Designing a nanobody against a transposase IS200-like protein

The target was a transposase IS200-like domain-containing protein from Bacteroidota: MQLTANSNDTYFVTLTIVYWIDIFTRLQYKDMIIGNLEYCRKEKGLEIFSYVIMTNHLHLIARSTKKTLSNVLRDFKTFTSKELYKAIKENPQESRKRWMIKLFENAGKLNKLNKNFQVWQNKNQPIIMSNYKQFLVKQNYIHQNPVLAGFVANDFEYLYSSAGEDSPLIVDEY

The starting binder was this nanobody, numbered sequentially along its chain: QVQLVESGGGLVQAGGSLRLSCAASGSTISDYVMGWYRQAPGKQRELVAAIIDDGSTAYADSVKGRFTLSRDNAKNTVYLQMNSLKPEDTAVYYCNVASNEIYWGQGTQVTVSS

Structure prediction before any mutation:
Amino acid sequence: MQLTANSNDTYFVTLTIVYWIDIFTRLQYKDMIIGNLEYCRKEKGLEIFSYVIMTNHLHLIARSTKKTLSNVLRDFKTFTSKELYKAIKENPQESRKRWMIKLFENAGKLNKLNKNFQVWQNKNQPIIMSNYKQFLVKQNYIHQNPVLAGFVANDFEYLYSSAGEDSPLIVDEY
Amino acid sequence: QVQLVESGGGLVQAGGSLRLSCAASGSTISDYVMGWYRQAPGKQRELVAAIIDDGSTAYADSVKGRFTLSRDNAKNTVYLQMNSLKPEDTAVYYCNVASNEIYWGQGTQVTVSS
């Protein structure tokens, strides 16, 4: 009998920056997200079947093979929140740091845990993938996001997406 | 229980101006973070401008220098003066108040024709 048999479902999730702040217009911050997603894939049992990093949010189709997906995403948010907050404060080229930091600190104050700062919205808006058709619908939504936003003409042109020809993150097969 | 009513949207030619208003009832706005957000069809909502409880202001890079946020505490109203409008500013604009809870207005359409 398998000691760690997991019955984990696959979810479409949306991780959104507090106040819809467009922090990811700088590639440095997108690369930090990529690195942390890779860490979660290698070390935390995260499987990522589709992704896109937009200017103020991230979409994933994902599953966890070790802990619950909710626990993995909570750890991801906690760690990336600290890294992004520090990187923004310490980036001499980040002209938005003053008001960004104030908004992150305000969001932390509004959190019922009374945090010093908060970078991510609490909710992940999970939608279960009950079948392959639902997966294809949500994958297409993810891949079309940069086209609908007007960033690119074709989905394969957007670097920070599983549709991207040069995507820095290689996704798992669904 | 805060209620927010946006007004002042409409159709305007590129290069034109509009002033949006957000009237609040049920609470005093000077104690809170207030902001304007916009959302175009098929896109994620984005921050346009915010005024923080200490009076400092924040602007998205795409609107900086063209939009001005102001607050009239006597009327419990926040204004967004939008100058030099561009077609890419076309969106539904939402007012927001963040206190112990987050409150949203119903939205007002801004359409900028080329």

All structures and effects on binding were computed predictions, not measurements.

The first variant, I52L+A98P+S99T+N100S, made the modelled interaction much weaker. In the starting nanobody, I52 in CDR2 had rested against the target's K102, and A98 in CDR3 against the target's Y19. Afterwards the binder could not be placed reliably. Proline may have distorted CDR3, but the changes could not be judged separately. The starting design remained our template, the best design so far.

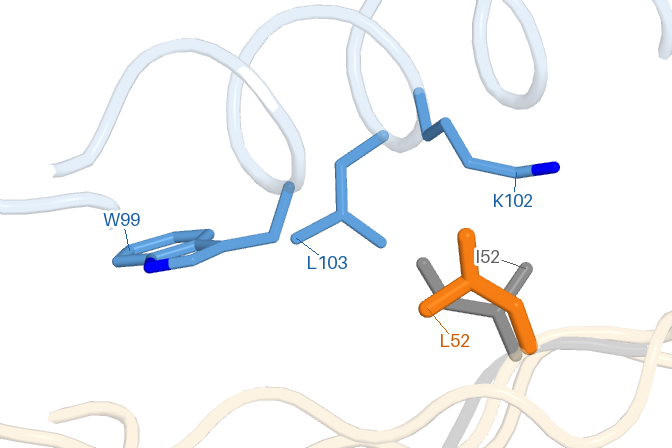
The I52L change near target W99, K102 and L103, with the old side chain gray, the new one orange and target residues blue. Each close-up shows one of several predicted models, with close polar atoms joined by dashes; the description keeps to bonds found in a majority of the models.

With D53R+S56A in CDR2, the modelled interaction got weaker. Neither original residue had touched the target consistently, and the variant's position was uncertain, so contacts offered no explanation.

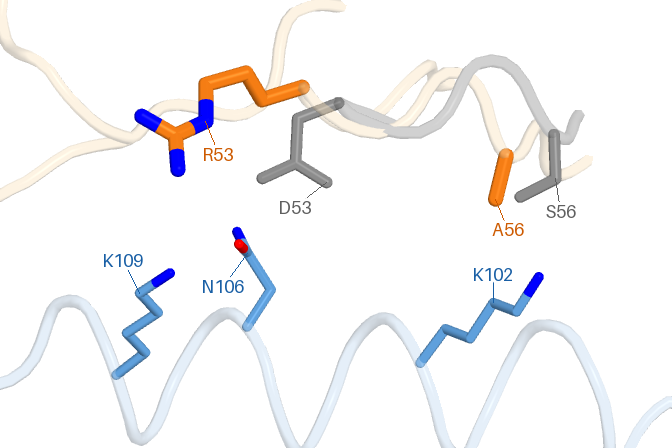
D53R+S56A, with target K102, N106 and K109.

S99G left the modelled interaction about the same. The CDR3 serine had only grazed the target's L110, whereas glycine made a backbone hydrogen bond to the target's N106. Perhaps the added flexibility offset that bond. The template stayed as it was.

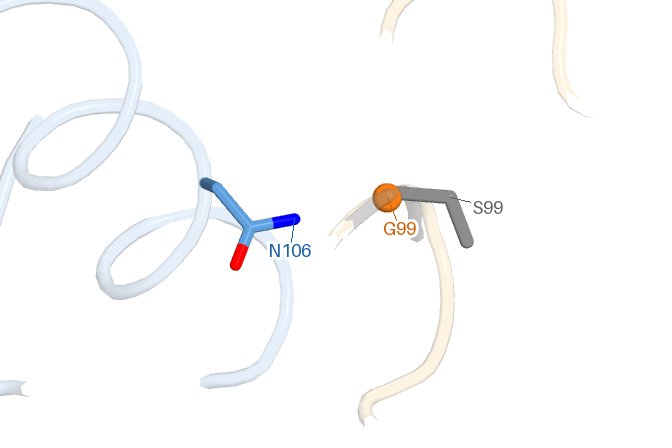
S99G beside target N106, with the two binders superimposed.

Next came I102Y, and the modelled interaction became much stronger. Isoleucine at this CDR3 position had had no steady partner. Tyrosine lay against the target's Y19, W20 and Q121 and hydrogen-bonded to the Y19 backbone. Elsewhere, binder V33 reached target Y19 and binder Q44 hydrogen-bonded to target T55, while binder L47 left target W99. A flat ring with a polar tip probably suited this patch, where aromatic side chains sat beside accessible backbone. This variant became the template.

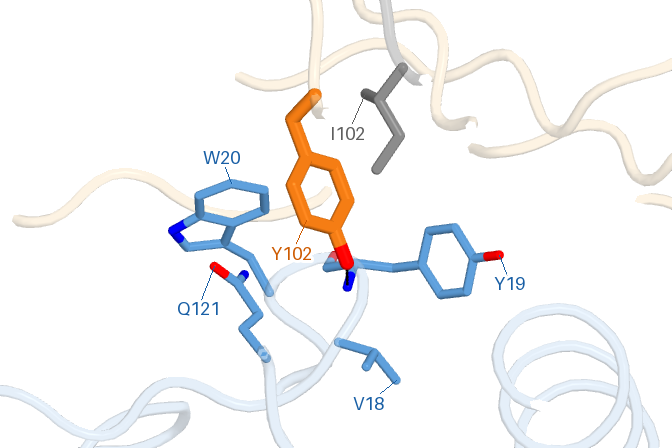
I102Y among target V18, Y19, W20 and Q121.

I52S+D53E+S56A+N100F weakened the modelled interaction sharply. In the template, I52 had leaned on the target's K102 and L103, and D53 had formed a salt bridge with the target's K109. No dependable arrangement emerged for the variant. Giving up isoleucine's hydrophobic bulk was one plausible cause among several.

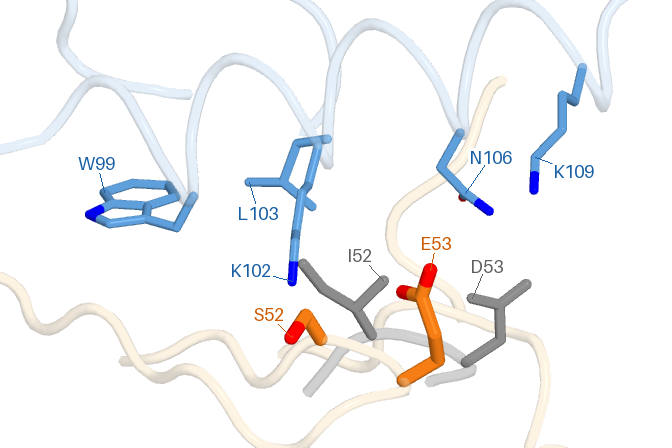
I52S+D53E, with target W99, K102, L103, N106 and K109.

Under Y102W, the modelled interaction was much weaker. Tryptophan still met the target's Y19 and W20, but lacked tyrosine's contact with Q121 and its bond to the Y19 backbone. In the binder's framework, Y37 also lost a hydrogen bond to that backbone, while L47 gained a backbone bond with target W20. Being aromatic was apparently not enough, and the larger ring may have fitted poorly.

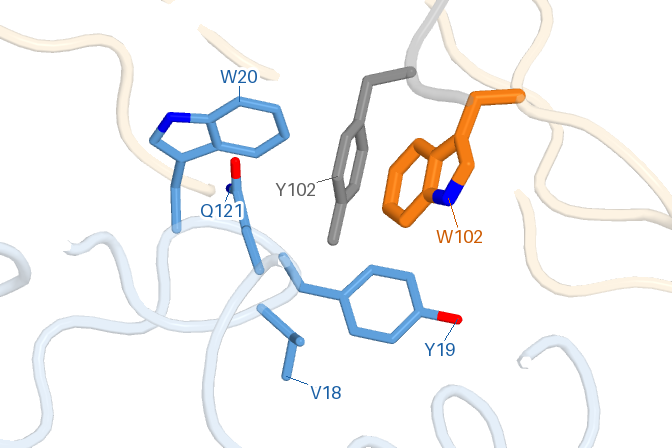
Y102W among target V18, Y19, W20 and Q121.

The CDR3 pair A98W+E101Y greatly weakened the modelled interaction. The small A98 had sat against the target's Y19, while E101 had made no lasting contact. The variant could not be positioned with confidence. Tryptophan may have crowded a space sized for alanine, although it was not tested alone.

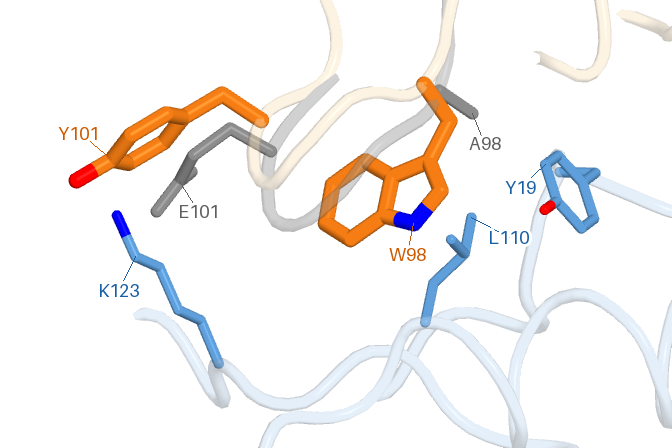
A98W+E101Y, with target Y19, L110 and K123.

Y102S gave a far weaker modelled interaction, and no trustworthy complex. Serine kept a hydroxyl, but presumably could neither reach as far as tyrosine nor cover the target's Y19 and W20.

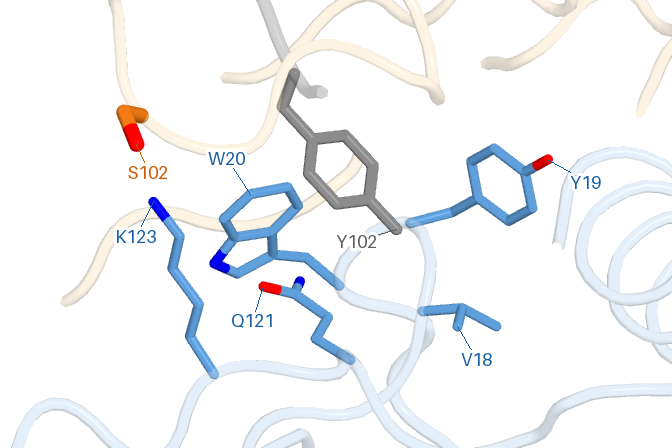
Y102S near target V18, Y19, W20, Q121 and K123, with the binders superimposed.

After D53S+D54S+Y59R+Y102N, the modelled interaction was much weaker. These changes removed the aspartates that had paired with the target's K109 and K102, along with the ring that had met its Y19 and W20. Binder Y59 had merely brushed target W99. With the new geometry unresolved, the lost charges and the lost ring were both reasonable suspects.

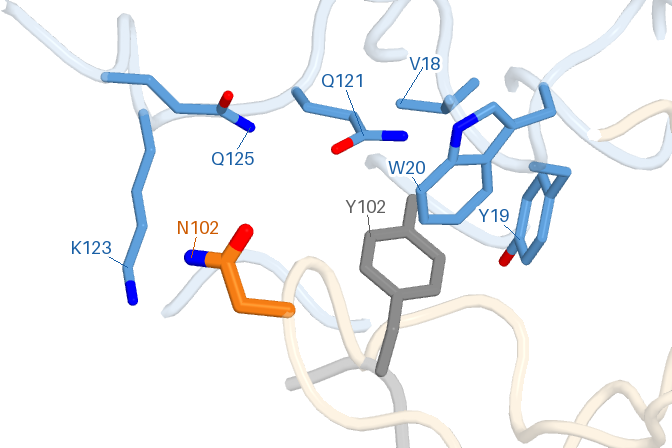
Y102N near target V18, Y19, W20, Q121, K123 and Q125, with the binders superimposed.

The combination A58L+Y59F+A98L+E101D produced a much weaker modelled interaction. In the template, A58 in CDR2 had rested on the target's W99 and A98 in CDR3 on its Y19, while binder Y59 and E101 had made little or no contact. How the variant sat on the target was uncertain. Leucine may have been too bulky at either alanine site, but no single change could be blamed.

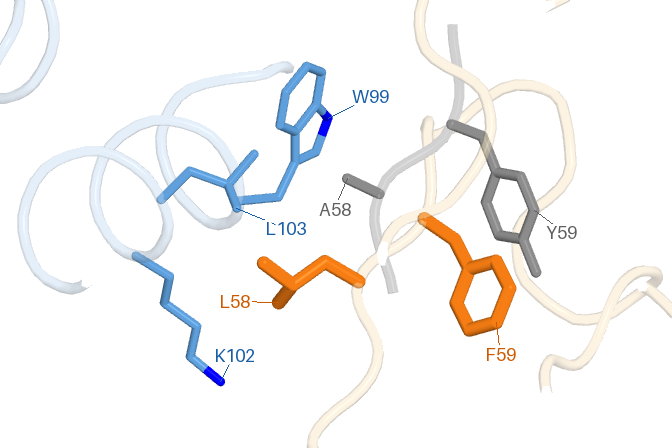
A58L+Y59F, with target W99, K102 and L103.

Y102G made the modelled interaction far weaker. Glycine offered no side chain to the target's Y19, W20 and Q121, and the binder found no convincing placement. Together with the serine and tryptophan results, this suggested that the site favored tyrosine's particular size and shape.

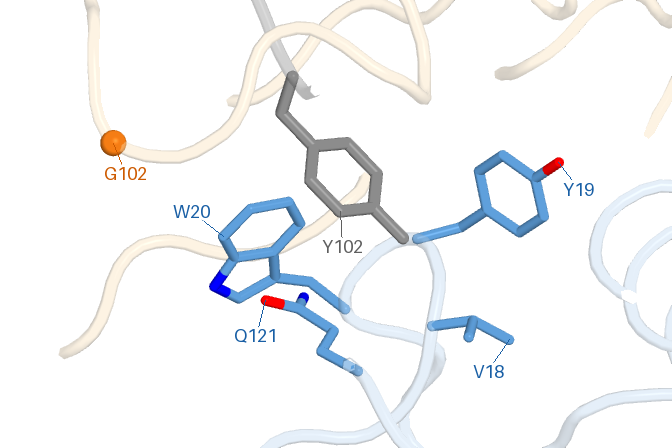
Y102G near target V18, Y19, W20 and Q121, with the binders superimposed.

With N100W, the modelled interaction weakened greatly. This CDR3 asparagine had had no regular target partner, and the variant's contacts could not be established, so the cause stayed unclear. A seemingly idle position was evidently not free to take any side chain.

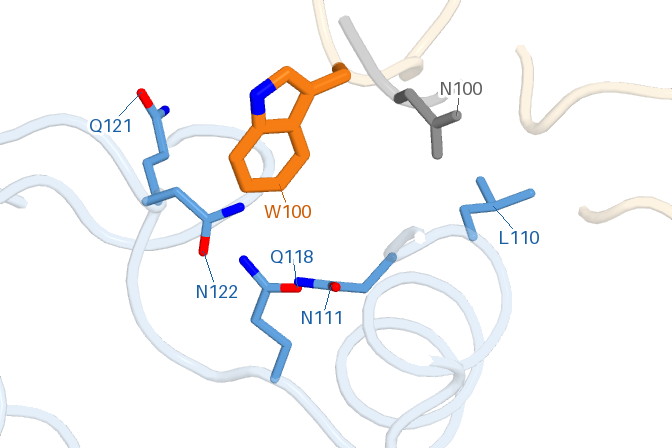
N100W, with target L110, N111, Q118, Q121 and N122.

Y59I+E101R strengthened the modelled interaction. Position 59 in CDR2 only skimmed the target's W99 before and after, and position 101 in CDR3 remained without a steady partner. The differences lay elsewhere. Binder L47 and I52 both settled against target W99, and L47 formed a backbone-to-backbone hydrogen bond with target W20. Meanwhile, binder Y37 and Q44 lost their hydrogen bonds to target Y19 and T55, and binder Y102 lost its contact with target Q121. The benefit may have been indirect, through better hydrophobic cover of W99, and neither change could be credited alone. Both entered the template.

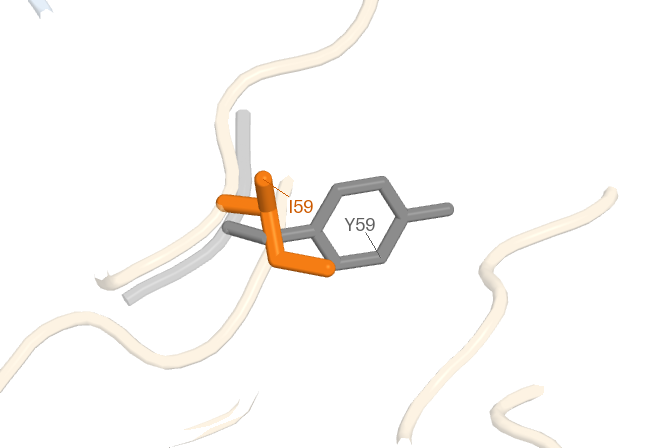
The Y59I change, with no target residue close enough to be drawn.

I52F+I59F+A98S+Y102G left the modelled interaction much weaker. Binder I52 had nestled against target W99, K102 and L103, and binder A98 and Y102 had both touched target Y19. The variant yielded no reliable structure of the complex. Y102G had already been damaging alone, so it could have accounted for the result.

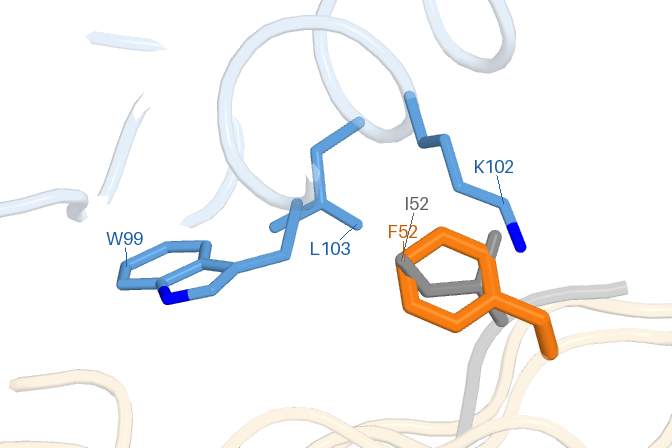
I52F beside target W99, K102 and L103.

For D54W+T57I in CDR2, the modelled interaction got far weaker. Binder D54 had formed a salt bridge with the target's K102, whereas tryptophan found no stable contact. Position 57 stayed at the fringe of target W99. Binder V33 and D53 also lost touch with target N106, and D53 lost its salt bridge to target K109. Leaving both lysines without their acidic partners probably contributed.

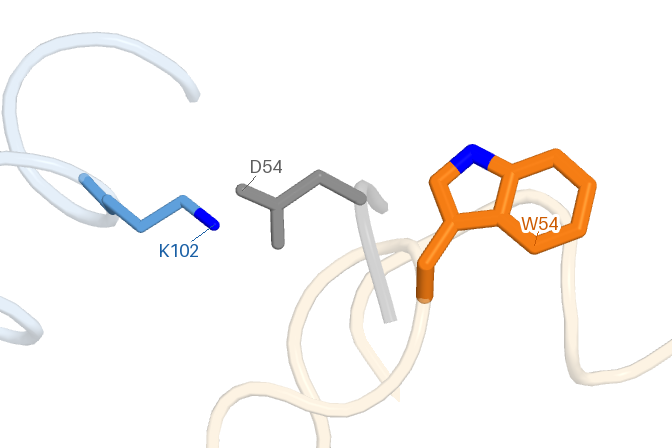
D54W beside target K102.

With D54E+T57R+S99T+N100K, the modelled interaction got stronger. The new side chains did little directly: E54 had no steady contact, R57 grazed target W99, and T99 and K100 grazed target L110. Position 54 again gave up its salt bridge to target K102, but here binder D53 took it over, leaving target N106 and K109, and binder S56 also came against K102. Keeping that lysine paired may have mattered more than which residue paired with it, though this did not fully explain the gain. All four changes were kept.

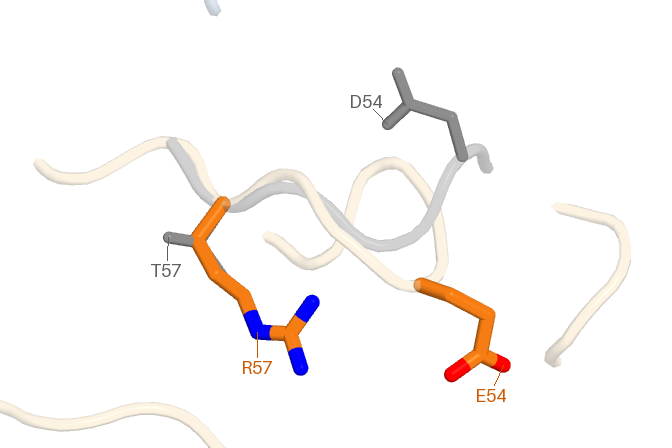
D54E+T57R, with the binders superimposed and no target residue close enough to be drawn.

That variant was the best overall, carrying D54E+T57R+Y59I+S99T+N100K+E101R+I102Y. Its modelled interaction was much stronger than the starting design's, and its interface was predicted with confidence.

Its sequence was: QVQLVESGGGLVQAGGSLRLSCAASGSTISDYVMGWYRQAPGKQRELVAAIIDEGSRAIADSVKGRFTLSRDNAKNTVYLQMNSLKPEDTAVYYCNVATKRYYWGQGTQVTVSS

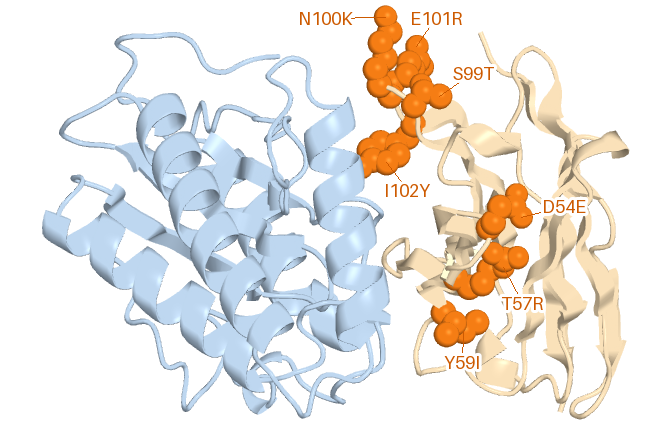
The whole final complex, with the target pale blue, the binder pale orange and side chains that differ from the start as orange spheres.

So what did this target want? Above all, the predictions favored covering its Y19 and W20, with tyrosine at binder position 102 supported by the small V33 and A98 and the aromatic Y37 and W104. The binder's framework carried much of the remaining interface through K43, Q44, R45 and L47, though these were never varied. Around the target's W99, K102 and L103, the favored design offered aliphatic side chains at 47, 52 and 58, with an acidic residue at 53 and a hydroxyl at 56 for the lysine.

The predictions argued against replacing binder Y102, putting tryptophan at 100, or leaving target K102 without an acidic partner. They also suggested keeping isoleucine at 52 and alanine at 58 and 98, more tentatively, because those positions only ever changed alongside others.